# Side-chain changes in a nanobody designed against HypA

The target was the hydrogenase maturation factor HypA from Lachnospiraceae.

Target sequence: MHEMSYIMRLAKMAIDTATSNNAKSVESVSIQVGEMTGLIPEYLKRYYPKAVQGTILEGSMLQIEYLPVLVRCRNCSCEYHPDRSNEYLCPSCHGSGSDLLKGREFLIKNIVIND

Starting nanobody, numbered sequentially along the chain: QVQLVESGGGLVQPGGSLRLSCAASGFTFSSYAMTWVRQAPGKGPEWIATIFSSGSTLYADSTKGRFTISRDNAKNTLYLQMTSLKPEDTALYYCARVEGPIYNHEVLEYRGPGTQVTVSS

This is the structural model for those sequences.
Amino acid sequence: MHEMSYIMRLAKMAIDTATSNNAKSVESVSIQVGEMTGLIPEYLKRYYPKAVQGTILEGSMLQIEYLPVLVRCRNCSCEYHPDRSNEYLCPSCHGSGSDLLKGREFLIKNIVIND
Amino acid sequence: QVQLVESGGGLVQPGGSLRLSCAASGFTFSSYAMTWVRQAPGKGPEWIATIFSSGSTLYADSTKGRFTISRDNAKNTLYLQMTSLKPEDTALYYCARVEGPIYNHEVLEYRGPGTQVTVSS
């Protein structure tokens, strides 16, 4: 159910943006979804048509850029994808501290509108 | 039964330091990733840092270099050491248990009531 509530909030934001730009209809909505959101792109795409039915977004395509977690090691500056298989450690120096570069996104990149 | 109680907030001058604590009970603390989140009035929640059960840490870019997350599994306590505090750090700070894999930090089922941090000259 988390995907449906997120897609409903996304739809509201997209409708507001399209309406503010005097759109007659929307061709596509492009979003970024980070791995740390826990959202599954396939489920977002599956729920989107239902969520936008009867709105200015009806018939539009949802395009998703999925962003895996990318971090920078605080010890050696190596950029890497942490996961359970490496115990979330830096592969270069085995340091345990890192800073997030990518992976928390949930935002609209752009909306392609008609007229 | 999961309980998280934050403490250590207060009023501090810009450039100052604070150490926040989060006392955990009702679950096997050492088995869970734990996180700090803050919320300023009128704003949405902002993720700060996560510490995994392995001890590895991950920080939001906005707090880079100024905050240190740590845990003491013997005391069931999570910490956030904050230094070089700025007025924009003013917020309610709360800890939360990360549920499942690392991918769902936006909506946290188990969190504490928070401790207020106010940075003002």
């Amino acid at each position: 159910m988390h995907e449906m509530s997120y897609i409903m909030r996304l739809a509201k934001m997209a409708i507001d943006t399209a309406t503010s730009n005097n759109a007659k209809s929307v061709e596509s909505v492009s979003i970024q979804v980070g791995e740390m959101t826990g959202l599954i792109p396939e489920y977002l795409k599956r729920y989107y048509p239902k969520a936008v039915q009867g709105t200015i977004l009806e018939g539009s395509m949802l395009q998703i850029e999925y962003l895996p977690v990318l971090v920078r090691c605080r010890n050696c500056s190596c950029e890497y994808h942490p996961d359970r298989s490496n115990e979330y450690l830096c592969p270069s120096c085995h340091g345990s501290g890192s800073d997030l570069l990518k992976g928390r996104e949930f935002l609209i990149k752009n909306i392609v509108i008609n007229d | 039964q999961v309980q998280l109680v934050e403490s250590g907030g207060g009023l501090v001058q810009p450039g100052g330091s604070l150490r926040l604590s989060c006392a955990a009970s009702g679950f096997t603390f050492s088995s869970y990733a734990m996180t700090w989140v803050r919320q300023a009035p009128g704003k949405g929640p902002e993720w700060i840092a996560t510490i995994f059960s392995s001890g590895s840490t991950l920080y939001a870019d906005s707090t880079k270099g100024r905050f240190t997350i740590s845990r003491d599994n013997a005391k069931n306590t999570l910490y956030l050491q904050m230094t070089s505090l700025k007025p924009e750090d003013t917020a309610l700070y709360y800890c939360a248990r990360v549920e499942g894999p690392i991918y769902n930090h936006e909506v946290l089922e188990y969190r504490g009531p928070g401790t207020q941090v106010t940075v003002s000259s």

All structures and outcomes described here were computed predictions, and none was measured.

## 1. L58I + Y103L

According to the model, L58I + Y103L likely enhanced binding. In CDR2, I58 kept contact with target V71 and L100 and exchanged S98 and D99 for P82, a more hydrophobic set of partners. In CDR3, L103 retained only target M36, giving up E35 and a backbone hydrogen bond with G38, while binder N104 gained a bond to the backbone of target T37. Neither change could be credited alone, and the pair became the current lead.

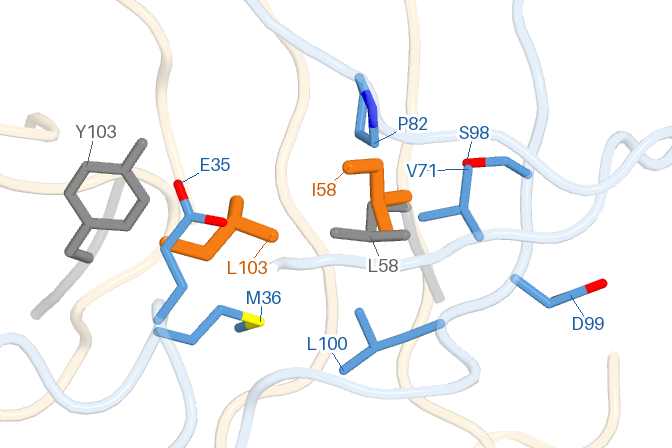
L58I + Y103L near target M36, V71, P82 and L100, with old side chains gray, new ones orange and target residues blue. Dashes in these pictures mark polar contacts in a single prediction; some don't hold up in repeat predictions, and the text doesn't count them.

## 2. S56T

The binder with S56T was a weaker predicted hit than the current lead. This CDR2 serine had hydrogen-bonded to the backbones of target loop residues E87 and Y88. Threonine kept only the E87 bond, and binder N104 lost its bond to target T37. The added methyl group may have crowded the site.

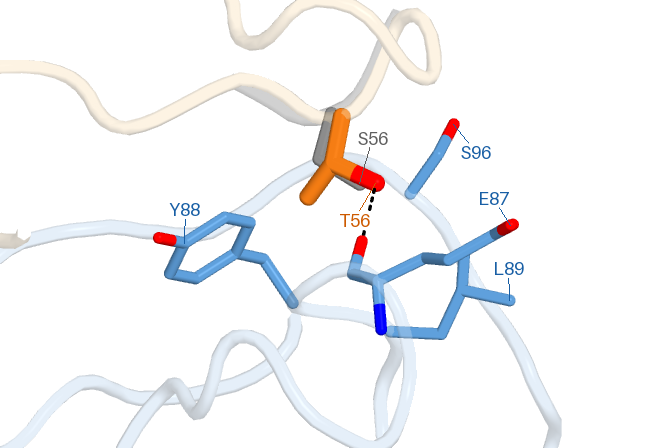
S56T beside target E87, Y88, L89 and S96.

## 3. I58L + L108F

After I58L + L108F, the binder was expected to hold the target far more loosely. No reliable complex emerged, so contacts could not explain the loss. Binder I58 had rested on target V71, P82 and L100, whereas L108 in CDR3 had no consistent partner; either change could have been responsible.

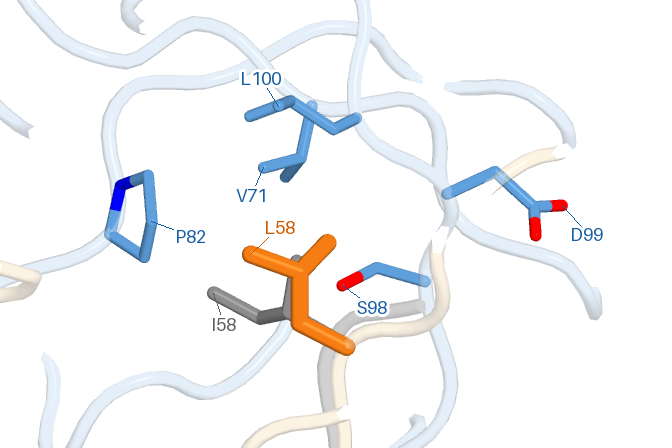
I58L among target V71, P82 and L100.

## 4. S56V

S56V weakened the modelled interaction. Valine lay against target Y88, L89 and S96 but, lacking a hydroxyl, made neither of serine's hydrogen bonds. The bond from binder N104 to target T37 again disappeared. Together with threonine, this suggested that β-branched side chains fitted poorly here.

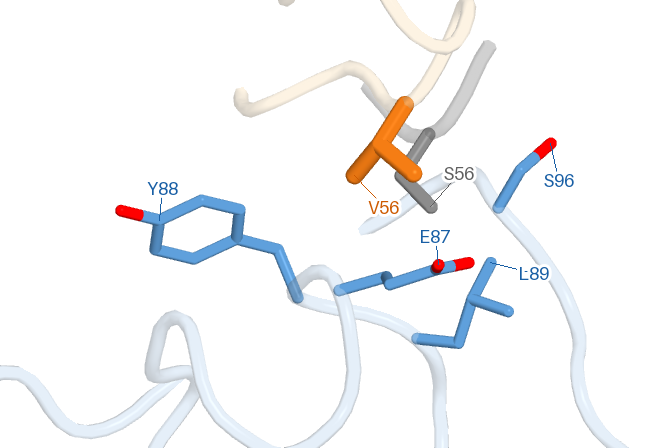
S56V with target E87, Y88, L89 and S96.

## 5. S56A

The model suggested that S56A raised affinity, and this variant became the current lead. Alanine also gave up both hydrogen bonds, touching only target Y88. Small size therefore seemed to matter more than the hydroxyl, whose bonds may not have repaid the cost of removing it from water.

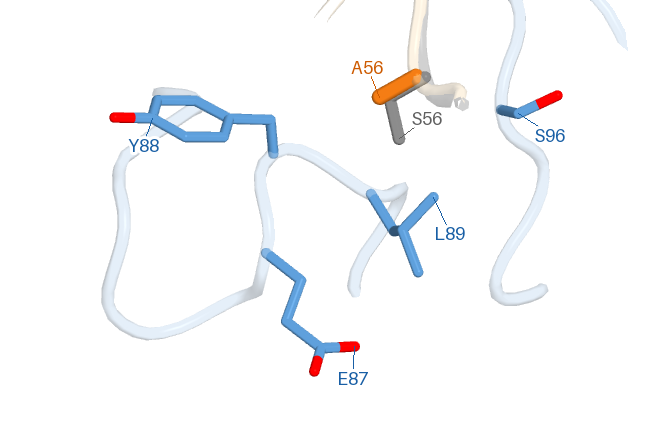
S56A next to target E87, Y88, L89 and S96.

## 6. S54H + I102R + E106I

Carrying S54H + I102R + E106I, the binder roughly matched the current lead in predicted binding, and the changes were not kept. In CDR2, H54 touched target E87 without serine's hydrogen bond. In CDR3, position 102 remained peripheral, I106 lost glutamate's contact with target Y6, and N104 lost its bond to target T37. New packing of binder L103 against target V69 may have compensated.

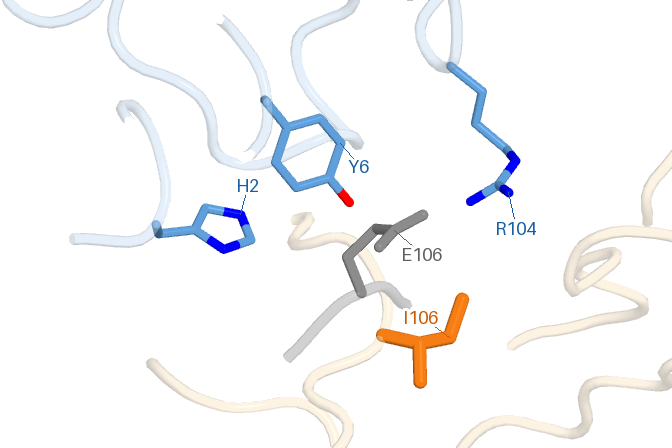
E106I near target H2, Y6 and R104.

## 7. F52L

By the model's account, F52L likely diminished binding. Leucine at this CDR2 position still met target Y88, but binder S54 lost contact with target E87, and binder N104 its bond to target T37. The broad phenyl ring probably supported the target tyrosine and its loop better.

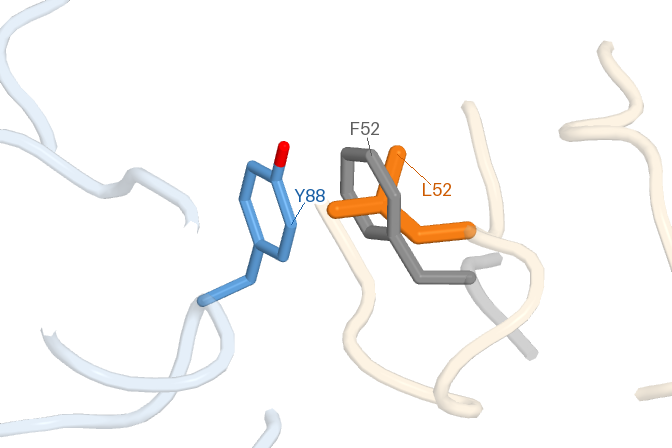
F52L beside target Y88.

## 8. A56L + T57H + Y59V

With A56L + T57H + Y59V, the binder was a far weaker computed hit and could not be placed with confidence. In the current lead, T57 and Y59 paired their backbones with target S96, S98 and L100, along the edge of a strand. Extra bulk at binder positions 56 and 57 may have disrupted this pairing, although no change was isolated.

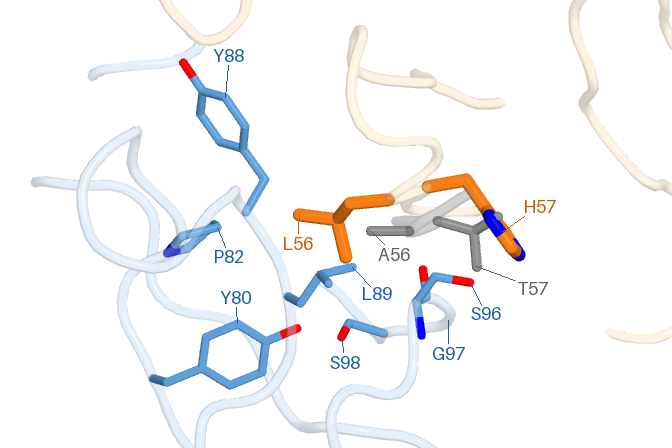
A56L + T57H near target Y88, S96, G97 and S98.

## 9. F52H + N104R

Following F52H + N104R, the predicted grip on the target was much looser, and the bound geometry was uncertain. Histidine offered target Y88 a more polar partner, while a long, charged arginine replaced the asparagine that had bonded to target T37. Either could have contributed.

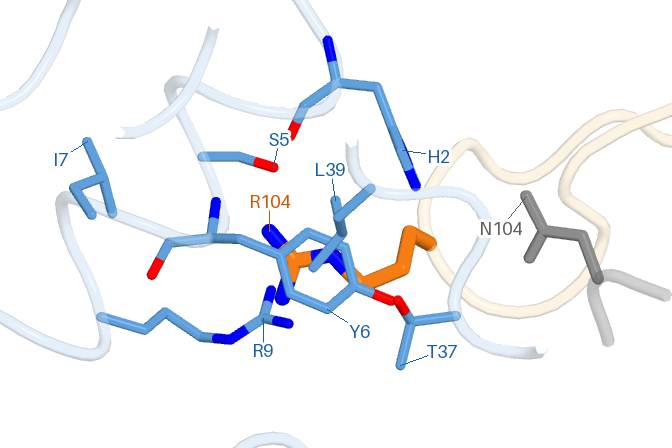
N104R, laid onto the earlier design's pose, near target Y6, R9 and T37.

## 10. A56S + L103D

A56S + L103D greatly weakened the computed interaction. Serine regained its bonds to target E87 and Y88, but had already fared worse than alanine. Binder D103 lost leucine's contact with target M36 and sat near the similarly charged E35, so repulsion in this pose may have added to the loss.

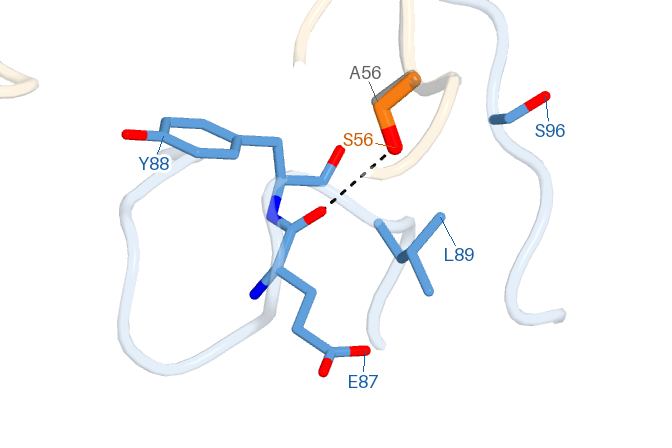
A56S alongside target E87, Y88, L89 and S96.

## 11. A56K

The model indicated that A56K left affinity far lower than before. It gave no dependable arrangement to inspect, but a long, charged lysine plausibly could not fit where alanine had nestled against target Y88.

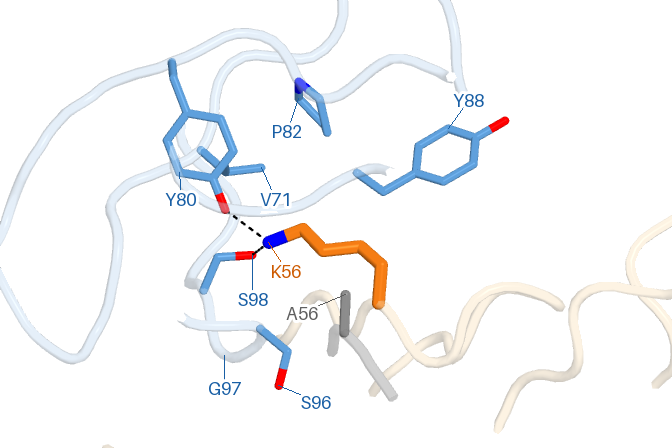
A56K among target Y80, P82, Y88 and S96.

## 12. I58Y

Bearing I58Y, the binder formed a weaker predicted interaction than the current lead. Tyrosine kept target V71, reached P82 and S98 and bonded to the Y88 backbone, but lost L100. Although CDR3 gained packing, binder T57 and N104 lost hydrogen bonds to target S98 and T37, respectively. The larger ring may have displaced its neighbours.

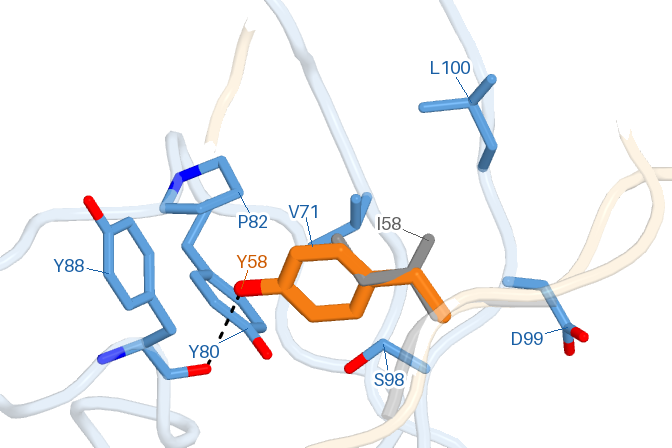
I58Y with target V71, P82, Y88, S98 and L100.

## 13. L103I

Judging from the model, L103I likely had no effect on binding, and it was not retained. Both isomers touched target M36, which suggested that the position of the branch mattered little there.

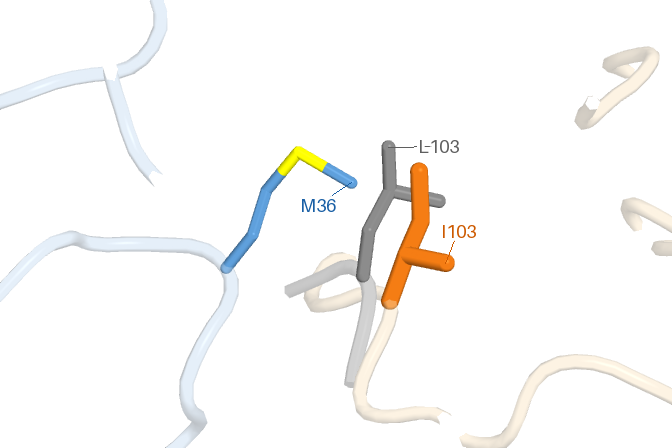
L103I beside target M36.

## 14. S54K + Y59N + L103D

The binder with S54K + Y59N + L103D was a stronger predicted hit and became the current lead. K54 lost serine's hydrogen bond but stayed against target E87, where opposite charges might have helped, although no salt bridge appeared. Binder N59 preserved the backbone pairing and added a bond to the backbone of target S98, while binder T57 lost one to S96. Binder D103 only grazed target M36 and T37, without the close approach to E35 seen in variant 10. The three contributions could not be separated here.

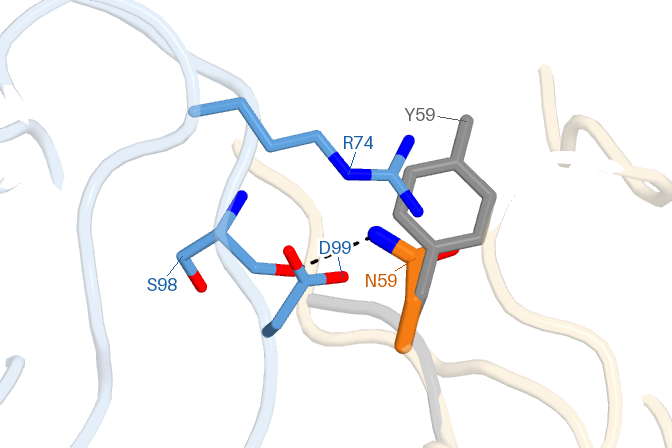
Y59N near target R74, S98 and D99.

## 15. N59D

After N59D, the binder was expected to hold on about as tightly as the current lead, which stayed in place. Aspartate kept the backbone pairing and formed a salt bridge with target R74, but lost the extra bond to S98 and lay near the acidic D99. These effects may have cancelled. The backbone of binder P101 also gained a bond to target Y88.

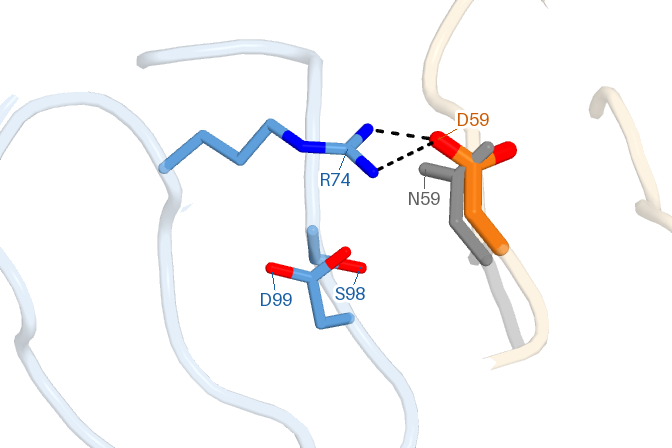
N59D with target R74, S98 and D99.

## 16. F52M + K54R + E106Y

The net predicted effect of F52M + K54R + E106Y was a weaker interaction. Binder R54 gained a salt bridge with target E87, and binder M52 and I102 both touched target Y88. However, position 52 lost its ring, and Y106 gave up glutamate's packing on target Y6 and salt bridge with R9, merely brushing target R104. Either loss could have outweighed the gains.

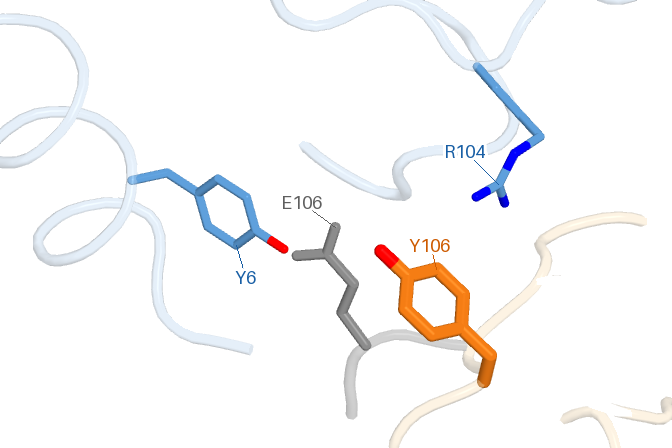
E106Y near target Y6 and R104, with the old binder laid onto the new pose.

## 17. N59Y + D103L + N104Q

In the model, N59Y + D103L + N104Q left affinity about where it was, and the set was not adopted. Binder Y59 lost the extra bond to target S98 as binder T57 recovered its bond to S96. In CDR3, L103 met target V69, and Q104 traded bonds to target Y6 and T37 for contact with G38. Neither D103 nor N104 thus appeared indispensable.

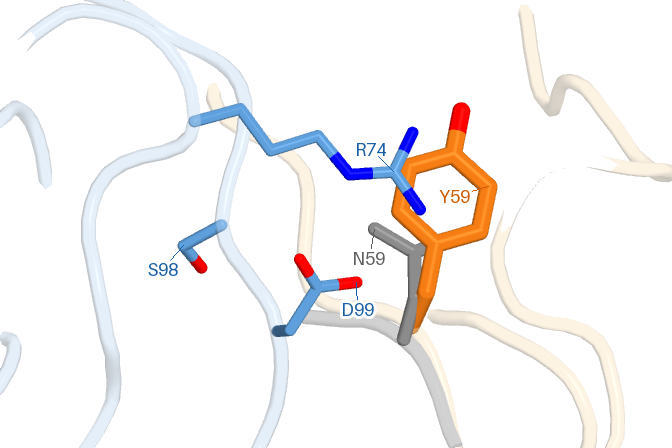
N59Y beside target R74, S98 and D99.

## 18. N59Y

Carrying N59Y alone, the binder formed a computed interaction comparable to that of the current lead, so asparagine stayed. Backbone pairing and contact with target R74 persisted, and the extra bond to target S98 was again exchanged for one from binder T57 to S96. The gain in variant 14 therefore probably arose elsewhere; variant 17 pointed toward K54, which was never tested alone.

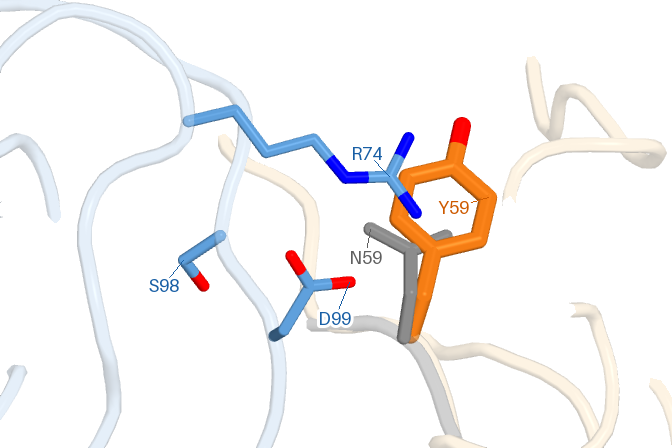
N59Y with target R74, S98 and D99.

## The resulting design and the preferences of HypA

Variant 14 was the best overall, carrying S54K + A56 from S56A + L58I + Y59N + Y103D. Its predicted binding was far better than that of the start, with a moderately confident interface.

Final sequence: QVQLVESGGGLVQPGGSLRLSCAASGFTFSSYAMTWVRQAPGKGPEWIATIFSKGATINADSTKGRFTISRDNAKNTLYLQMTSLKPEDTALYYCARVEGPIDNHEVLEYRGPGTQVTVSS

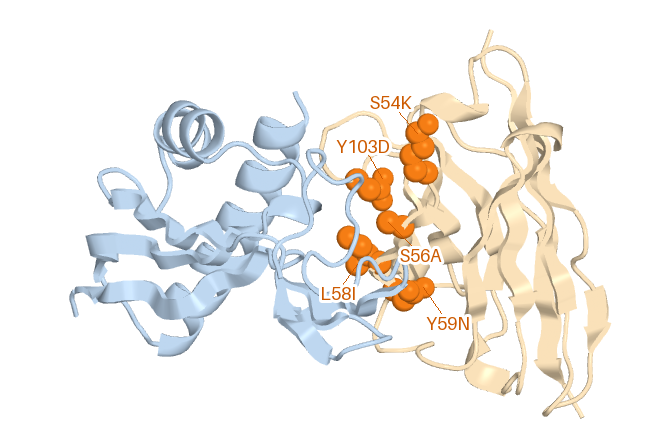
The final complex, with the target pale blue, the binder pale orange and side chains that differ from the start as orange spheres.

The predictions favored an interface built on CDR2, with the backbones of binder positions 57 and 59 paired to target S96, S98 and L100. They preferred phenylalanine at 52 and a small alanine at 56, both against target Y88, and isoleucine at 58 against target V71 and L100. Lysine at 54 plausibly suited target E87, while position 59 accepted asparagine, aspartate or tyrosine.

Framework W47, which was never varied, rested on target M36, L100 and R104. CDR3 appeared more tolerant, with N104 and E106 meeting helical target residues Y6, R9 and T37, and position 103 accepting aliphatic residues or, in one setting, aspartate.

The predictions disfavored β-branched or long side chains at 56, tyrosine at 58, loss of the phenyl ring at 52 and, more tentatively, an acid close to target E35. An added hydrogen bond or salt bridge did not reliably improve predicted binding.